The target was a YbbR-like domain-containing protein from a Deltaproteobacteria bacterium, possibly a single domain of the full protein. The site combined strand residues with neighbouring loops and offered charged side chains, nonpolar surface and exposed backbone. The binder was a nanobody.

Target sequence: MEVVVTFEEEQITRQFEQVEVRAKDFKGAYTVSPQSVAIRLSGPKSMVEKLRLTLENVYLNLKGMSAGEHSVALLFNLPPEVKVLEQKPQRFRVRITKPSE

Starting nanobody, numbered sequentially along the chain: QVQLQESGGGLVQAGGSLRVSCAASGRTSSINDMAWFRQAPGKEREFLAAMTWGGSTYYGDSVRGRFTISRDYAKNSVDLQLDGLRPEDTAVYYCAARTYYSNEYPASYFSYWGQGTQVTVSS

In silico complex, binder last:
């Protein structure tokens, strides 16, 4: 008979105000409104305490979109242990003036 | 309208350091990206570094690791720290700005330009 002992890491919550909203890998030109998003995350202290949200973690995908206005949702690339508790706003008005090829 | 003014250029010995600064005035709330370019005689303007309004930074390949873009909130400026300077870094250094986003940094994507500041690196 074996006994498995597991240790759970402390979970913390962090609020990120005014996170910059930008497209990832989009070579065209665009504007976005609003230009920032407020995000609340939770997860293990080791993952969240010193986390910086960058274009790798939080972004828009504009690939294949034509010139004009679009309503676009954010995409996240975070470890599965990190949860997005809140996001304000949910969608962004993007105007594409020069599409990508 | 946005006006840009560079400062901090000069003469420096190879291996030395220099800090160039860019002050923006006018309708600065419309600026989304600020960037540094340089132009050596007979060459096209070369992208060096950019900073977004949110503080993200991007660098050209030729200067990665040697140059650092930063914001000086006390001076309300976007600065470029030039380290490990070599004679081939001799150029006019230009500050530029644009009011839209892109992940590409050709000079043609920037609408506002300063007059430039000369950096000369002696051997």
């Amino acid at each position: 008979m074996e006994v498995v002992v597991t240790f759970e890491e402390e979970q913390i919550t962090r609020q990120f105000e005014q996170v910059e909203v930008r497209a990832k890998d989009f070579k065209g030109a665009y504007t976005v409104s609003p230009q920032s998003v407020a995000i609340r995350l939770s997860g293990p202290k080791s993952m969240v305490e010193k986390l910086r949200l960058t274009l790798e973690n939080v972004y828009l995908n504009l690939k294949g979109m034509s010139a004009g206005e679009h309503s676009v949702a954010l995409l996240f690339n975070l470890p599965p242990e990190v949860k997005v508790l809140e996001q304000k706003p949910q969608r962004f008005r993007v105007r594409i003036t020069k599409p990508s090829e | 309208q946005v006006q840009l003014q560079e400062s901090g250029g000069g003469l420096v010995q190879a291996g030395g350091s220099l800090r160039v600064s860019c002050a923006a005035s006018g309708r600065t709330s419309s600026i989304n990206d600020m960037a540094w370019f340089r132009q050596a005689p007979g060459k096209e303007r070369e992208f060096l570094a950019a900073m977004t309004w949110g503080g993200s930074t991007y660098y050209g390949d030729s200067v990665r690791g040697r140059f650092t873009i930063s914001r000086d909130y006390a001076k309300n400026s976007v600065d470029l720290q030039l380290d490990g300077l070599r004679p081939e870094d001799t150029a006019v250094y230009y500050c530029a700005a644009r009011t839209y986003y892109s992940n590409e940094y050709p000079a043609s994507y920037f609408s506002y330009w300063g007059q430039g500041t000369q950096v000369t690196v002696s051997s």

At the outset, CDR1 and CDR2 faced target Glu20, Arg22, Gln35 and Ser36, with a salt bridge from binder Asp33 to Arg22. CDR3 ran along the target between Arg22 and Val32. All structures and effects described here came from computation, and none was measured experimentally.

The first step was N32T in CDR1, where binder Asn32 had formed a hydrogen bond with target Gln35. The edit was expected to enhance affinity greatly, and the variant became the current lead. Thr32 only grazed target Arg22 and Gln35, but binder Tyr101 now packed against Gln35. The compact threonine may have let its neighbours settle, although the contacts hardly explained so large a gain.

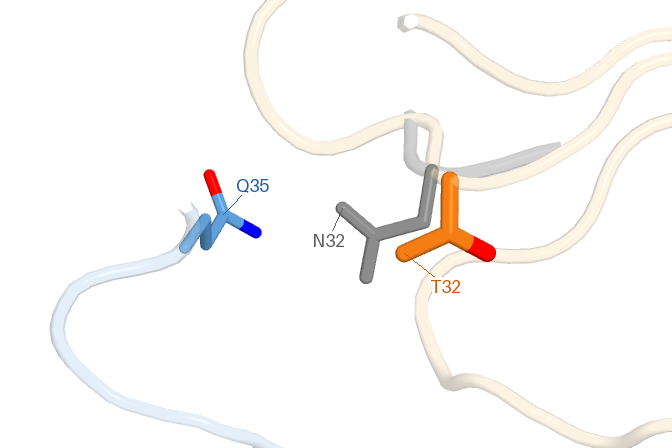
N32T beside target Gln35, with the old side chain in gray, the new one in orange and the target in blue. Only one of the repeated predictions is pictured each time, with dashes for its possible hydrogen bonds; the text follows the consensus of the predictions, so the two can differ.

Y101T altered CDR3. Binder Tyr101 had rested against target Arg22, Tyr30, Val32 and Gln35, hydrogen bonding to Gln35 and pairing its backbone with that of Tyr30. A large reduction in affinity was expected. The variant could not be placed reliably on the target, perhaps because a short, beta-branched side chain could not cover the same patch.

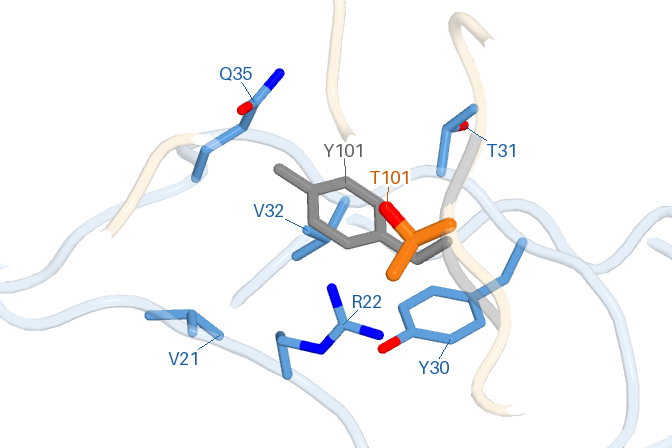
Y101T among target Arg22, Tyr30, Val32 and Gln35.

Y101D replaced the same tyrosine, with its packing and hydrogen bonds, by aspartate. This too was expected to reduce affinity sharply, and no dependable binding geometry emerged. Aspartate probably lacked the reach, and burying its charge against a partly nonpolar surface would have been costly.

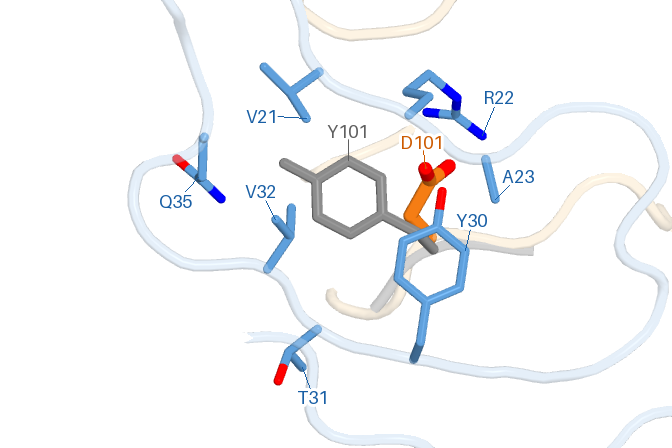
Y101D, laid onto the earlier design's pose, near target Arg22, Tyr30, Val32 and Gln35.

Next came R98I. Binder Arg98 in CDR3 had sat close to target Arg22, placing like charges together. The edit was expected to reduce affinity. Ile98 made no lasting contact with the target. Any relief of repulsion was apparently outweighed, possibly because the arginine helped to shape CDR3, but the contacts did not reveal the cause.

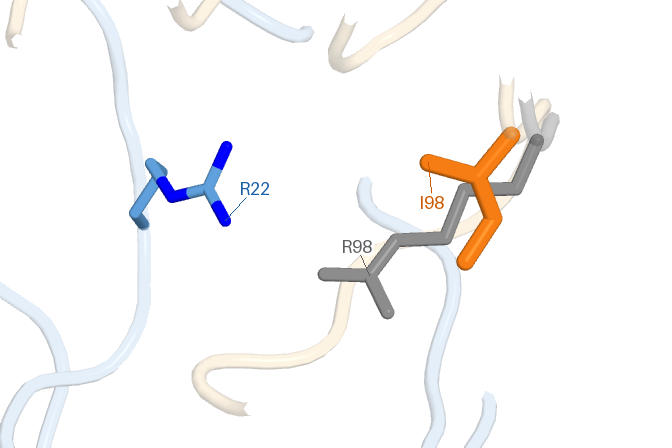
R98I beside target Arg22.

S56R and S102N were made together. Binder Ser56 in CDR2 had only brushed target Glu20, whereas Ser102 in CDR3 had hydrogen bonded through its backbone to target Arg22 and through its side chain to the Gly28 backbone. The pair was expected to reduce affinity greatly, and the arrangement of the complex became uncertain. Asparagine may have fitted poorly where a small hydroxyl had met the target loop, though either edit could have been responsible.

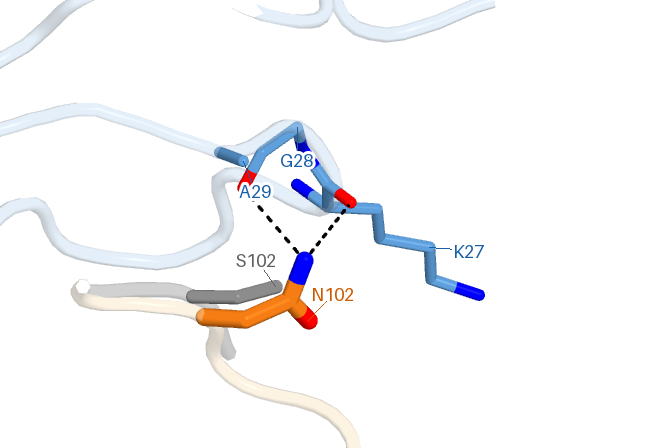
S102N near target Lys27, Gly28 and Ala29.

Y101L put leucine in place of the binder tyrosine lying against target Arg22, Tyr30, Val32 and Gln35. Affinity was expected to stay about the same, and the current lead was retained. Leu101 lost the contacts with Gln35 but kept the other packing and the backbone bond to Tyr30. This suggested that a sufficiently large nonpolar side chain could serve without a ring or a hydroxyl.

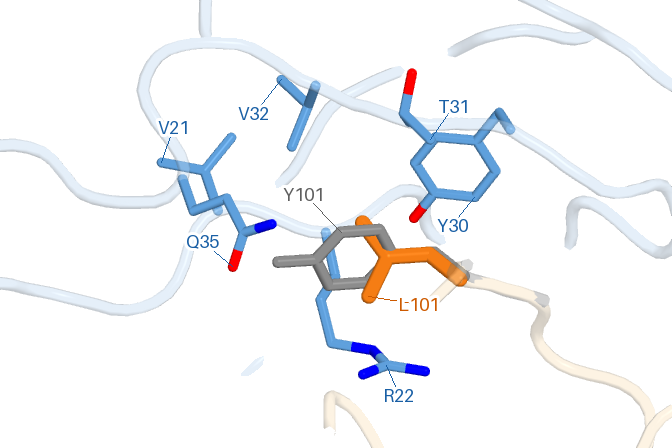
Y101L among target Arg22, Tyr30, Val32 and Gln35.

Further along CDR3, Y109V changed a tyrosine that had made only glancing contact with target Lys27 and Lys98. Reduced affinity was expected. Val109 had no consistent partner on the target, and binder Ser102 lost its bond to the backbone of target Gly28. The tyrosine may therefore have supported the binding conformation of CDR3.

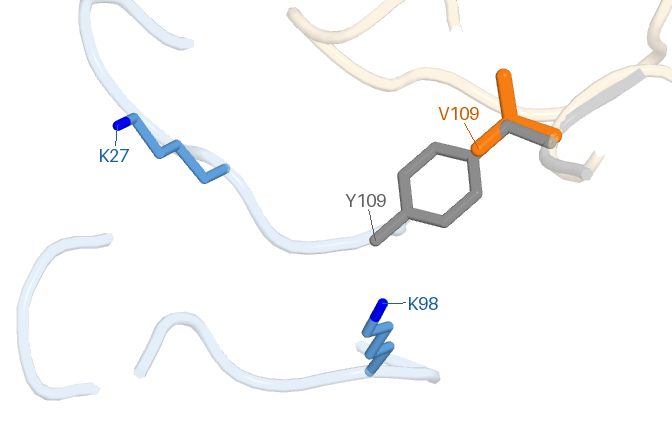
Y109V near target Lys27 and Lys98.

The following step combined T52R with Y109D. Binder Thr52 in CDR2 had hydrogen bonded to target Glu20 and leaned on Arg22, while binder Tyr109 had skimmed target Lys27 and Lys98. Together the edits were expected to reduce affinity severely. The nanobody shifted, with Arg52 lying against Glu20 and bonding to the backbone of target Gln18, and Asp109 finding no stable contact. Binder Tyr101 lost its hold on target Gln35, and binder Ser102 its bond to target Gly28. An arginine near a glutamate thus yielded no salt bridge, although the harm could not be assigned to either edit alone.

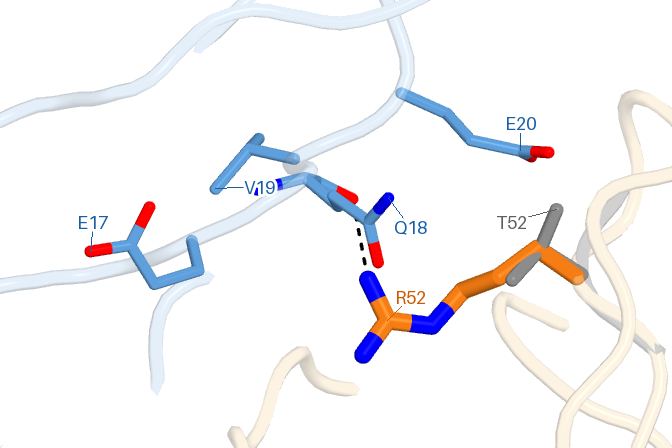
T52R near target Gln18 and Glu20, with the old binder laid onto the new pose.

Y109R exchanged the binder tyrosine bordering target Lys27 and Lys98 for arginine. A steep fall in affinity was expected, and the model gave no trustworthy placement. Repulsion from the lysines may have contributed, but the result with uncharged valine suggested that losing the ring also mattered.

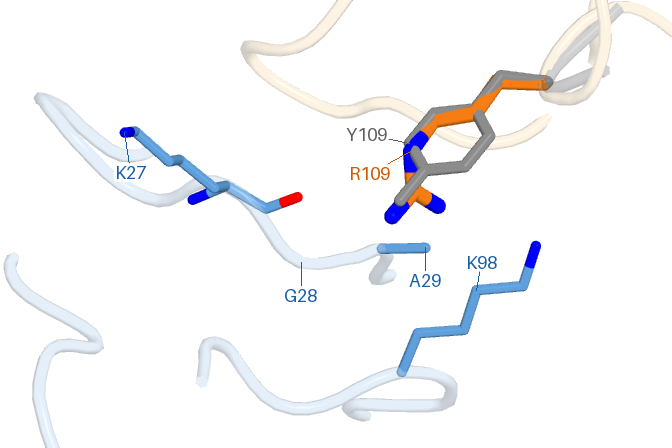
Y109R, laid onto the earlier design's pose, near target Lys27, Ala29 and Lys98.

G54R in CDR2 was paired with E104L in CDR3. The backbone of binder Gly54 had hydrogen bonded to target Glu20, and binder Glu104 had lain against target Lys27. The combination was expected to reduce affinity greatly and left the binding mode unresolved. Replacing glycine may have strained the CDR2 turn, while leucine removed a negative charge beside a lysine. The two effects could not be separated.

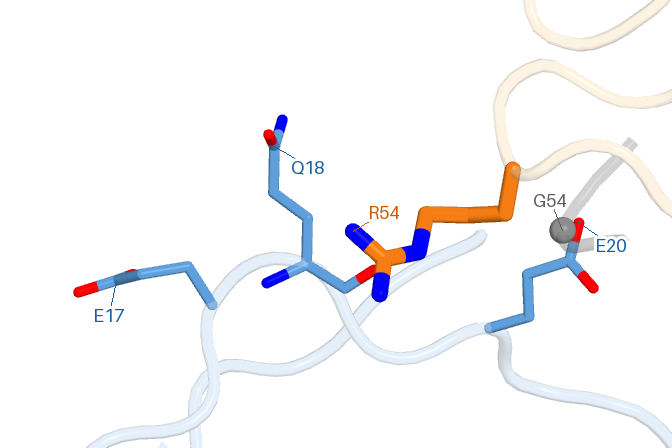
G54R near target Glu17, Gln18 and Glu20.

Y101M introduced methionine where binder Tyr101 had covered target Arg22, Tyr30, Val32 and Gln35. It was expected to enhance affinity and joined N32T in the current lead. Met101 kept all of that packing and the backbone bond to Tyr30, though not the hydrogen bond to Gln35. Nearby, binder Asn103 gained packing against target Asp25 and lost a bond to the Ala23 backbone. The long, flexible side chain probably conformed well to the patch, reaching Gln35 where leucine had not.

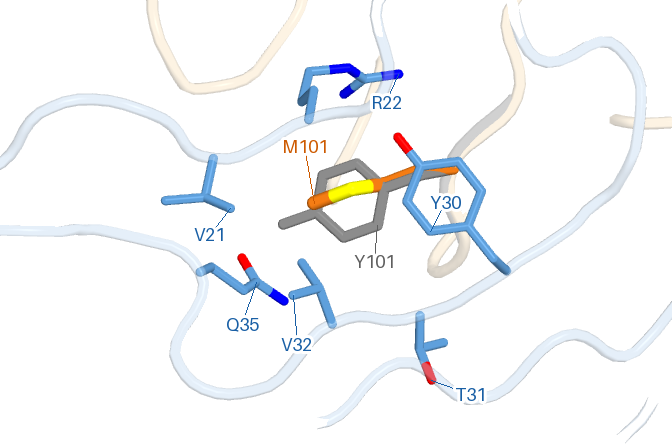
Y101M among target Arg22, Tyr30, Val32 and Gln35.

S108D changed a CDR3 serine that had no persistent contact with the target. Affinity was expected to be essentially unchanged, and the edit was not carried forward. Asp108 likewise stayed clear of the target, which probably explained why the added charge was tolerated.

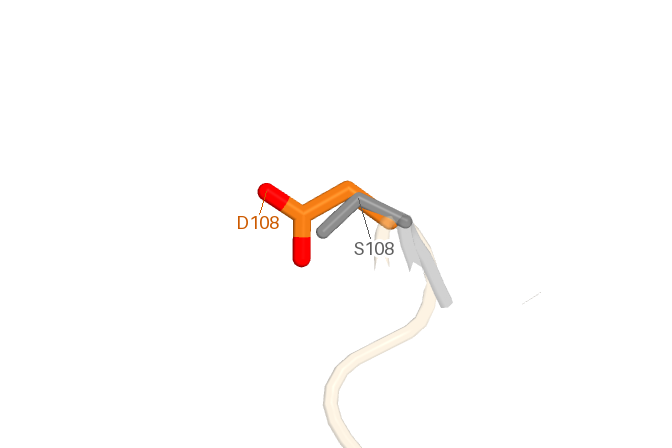
S108D, with no target residue close enough to be drawn.

In S102Y, tyrosine replaced the binder serine whose backbone bonded to target Arg22 and whose hydroxyl now reached the backbone of both Lys27 and Gly28. This was expected to reduce affinity drastically. No well-defined complex was obtained, plausibly because the ring could not fit so close to the target loop. The earlier pair containing S102N was consistent with such a size limit.

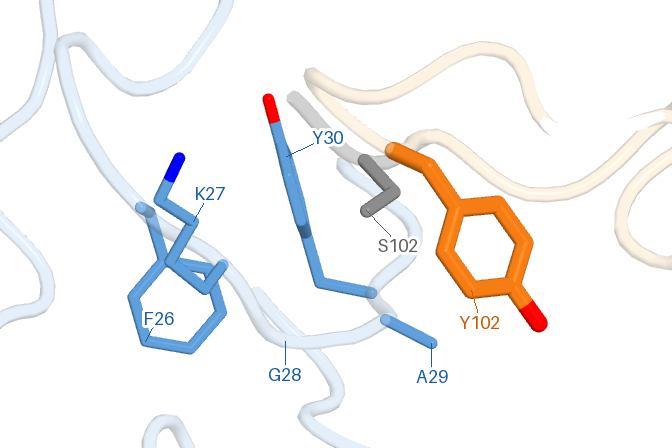
S102Y beside target Phe26, Lys27, Gly28, Ala29 and Tyr30.

E104P placed proline where binder Glu104 had packed against target Lys27. The expected effect was reduced affinity. Pro104 still touched Lys27, and binder Asn103 even gained a bond to the backbone of target Asp25, so the contacts alone did not explain the loss. Removing the complementary charge or constraining the loop may have been the cause.

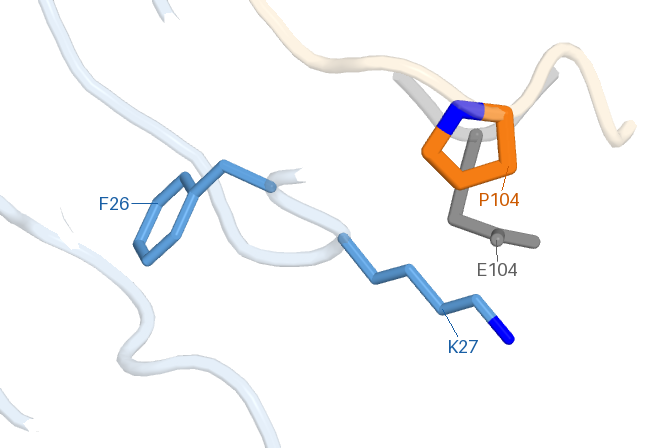
E104P beside target Phe26 and Lys27.

Y100L and N103A came together in CDR3. Binder Tyr100 had rested on target Ala29. Binder Asn103 had packed against target Asp25 and Phe26, bonding to the Phe26 backbone through both its side chain and its own backbone. The pair was expected to enhance affinity, and both edits entered the current lead. Leu100 and Ala103 preserved the packing, and the backbone pairing with Phe26 survived. Binder Glu104 gained a salt bridge to target Lys27, and a backbone bond to target Arg22 appeared at binder Thr32 as the one from Ser102 disappeared. Smaller side chains may have let the loops seat better, but neither edit was tested alone.

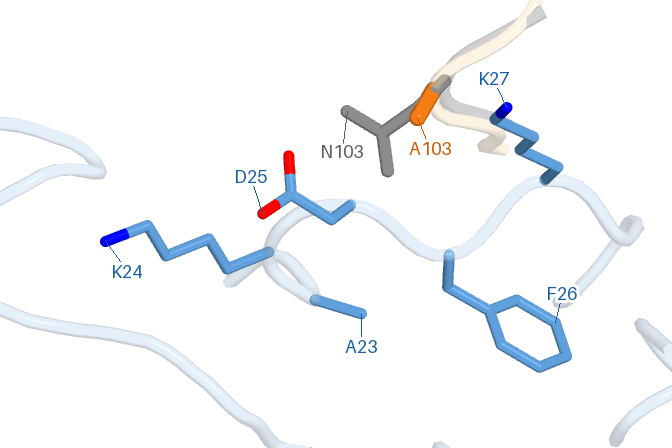
N103A near target Ala23, Asp25, Phe26 and Lys27.

T52D was then combined with A103L. Binder Thr52 had bonded to target Glu20 and touched Arg22, while binder Ala103 had lain against target Asp25 and Phe26, pairing with the backbone of the latter. A large loss of affinity was expected, and the nanobody had no credible position on the target. Aspartate may have repelled Glu20, leucine may have crowded the backbone pairing, or both.

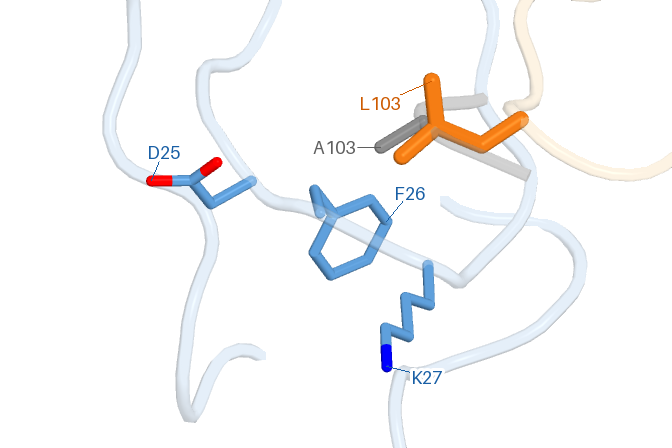
A103L beside target Asp25, Phe26 and Lys27.

The best design overall carried N32T, Y100L, Y101M and N103A. Its interface was modelled with confidence, and its affinity was expected to be far higher than that of the starting nanobody.

Final sequence: QVQLQESGGGLVQAGGSLRVSCAASGRTSSITDMAWFRQAPGKEREFLAAMTWGGSTYYGDSVRGRFTISRDYAKNSVDLQLDGLRPEDTAVYYCAARTLMSAEYPASYFSYWGQGTQVTVSS

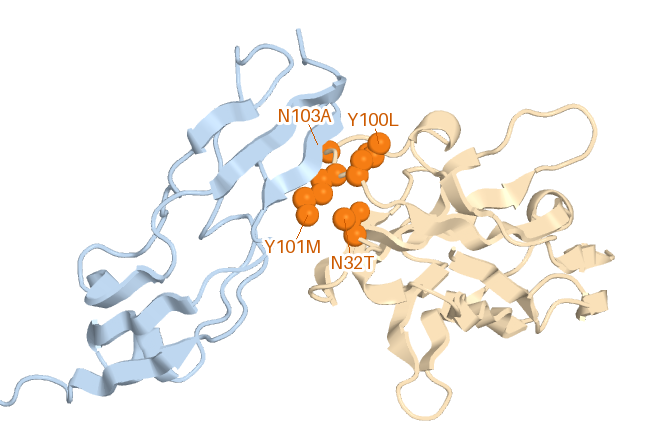
The final complex, with the target in pale blue, the binder in pale orange and the side chains that differ from the start as orange spheres.

The predictions favored a CDR3 that paired its backbone with target Tyr30 and Phe26 through binder positions 101 and 103. Position 101 called for a long, largely nonpolar side chain, with methionine ahead of tyrosine and leucine. A small serine suited position 102, and leucine at 100 with alanine at 103 was favored as a pair. Binder Glu104 complemented target Lys27. Binder Arg98 and Tyr109 were worth keeping despite unpromising early contacts, and in the final model Tyr109 bonded to the backbone of target Lys27 and packed against Ala29 and Lys98.

In the other loops, the favored binder held target Arg22 with Thr32 and Asp33, and offered target Glu20 neutral hydrogen bond donors at Thr52, Trp53 and Gly54. The predictions disfavored short polar side chains at binder position 101, bulk at 102, proline at 104, isoleucine at 98, and valine or arginine at 109. Charged replacements at 52, 54 and 56 also fared poorly, but each came with a second edit, so the case against them was less certain.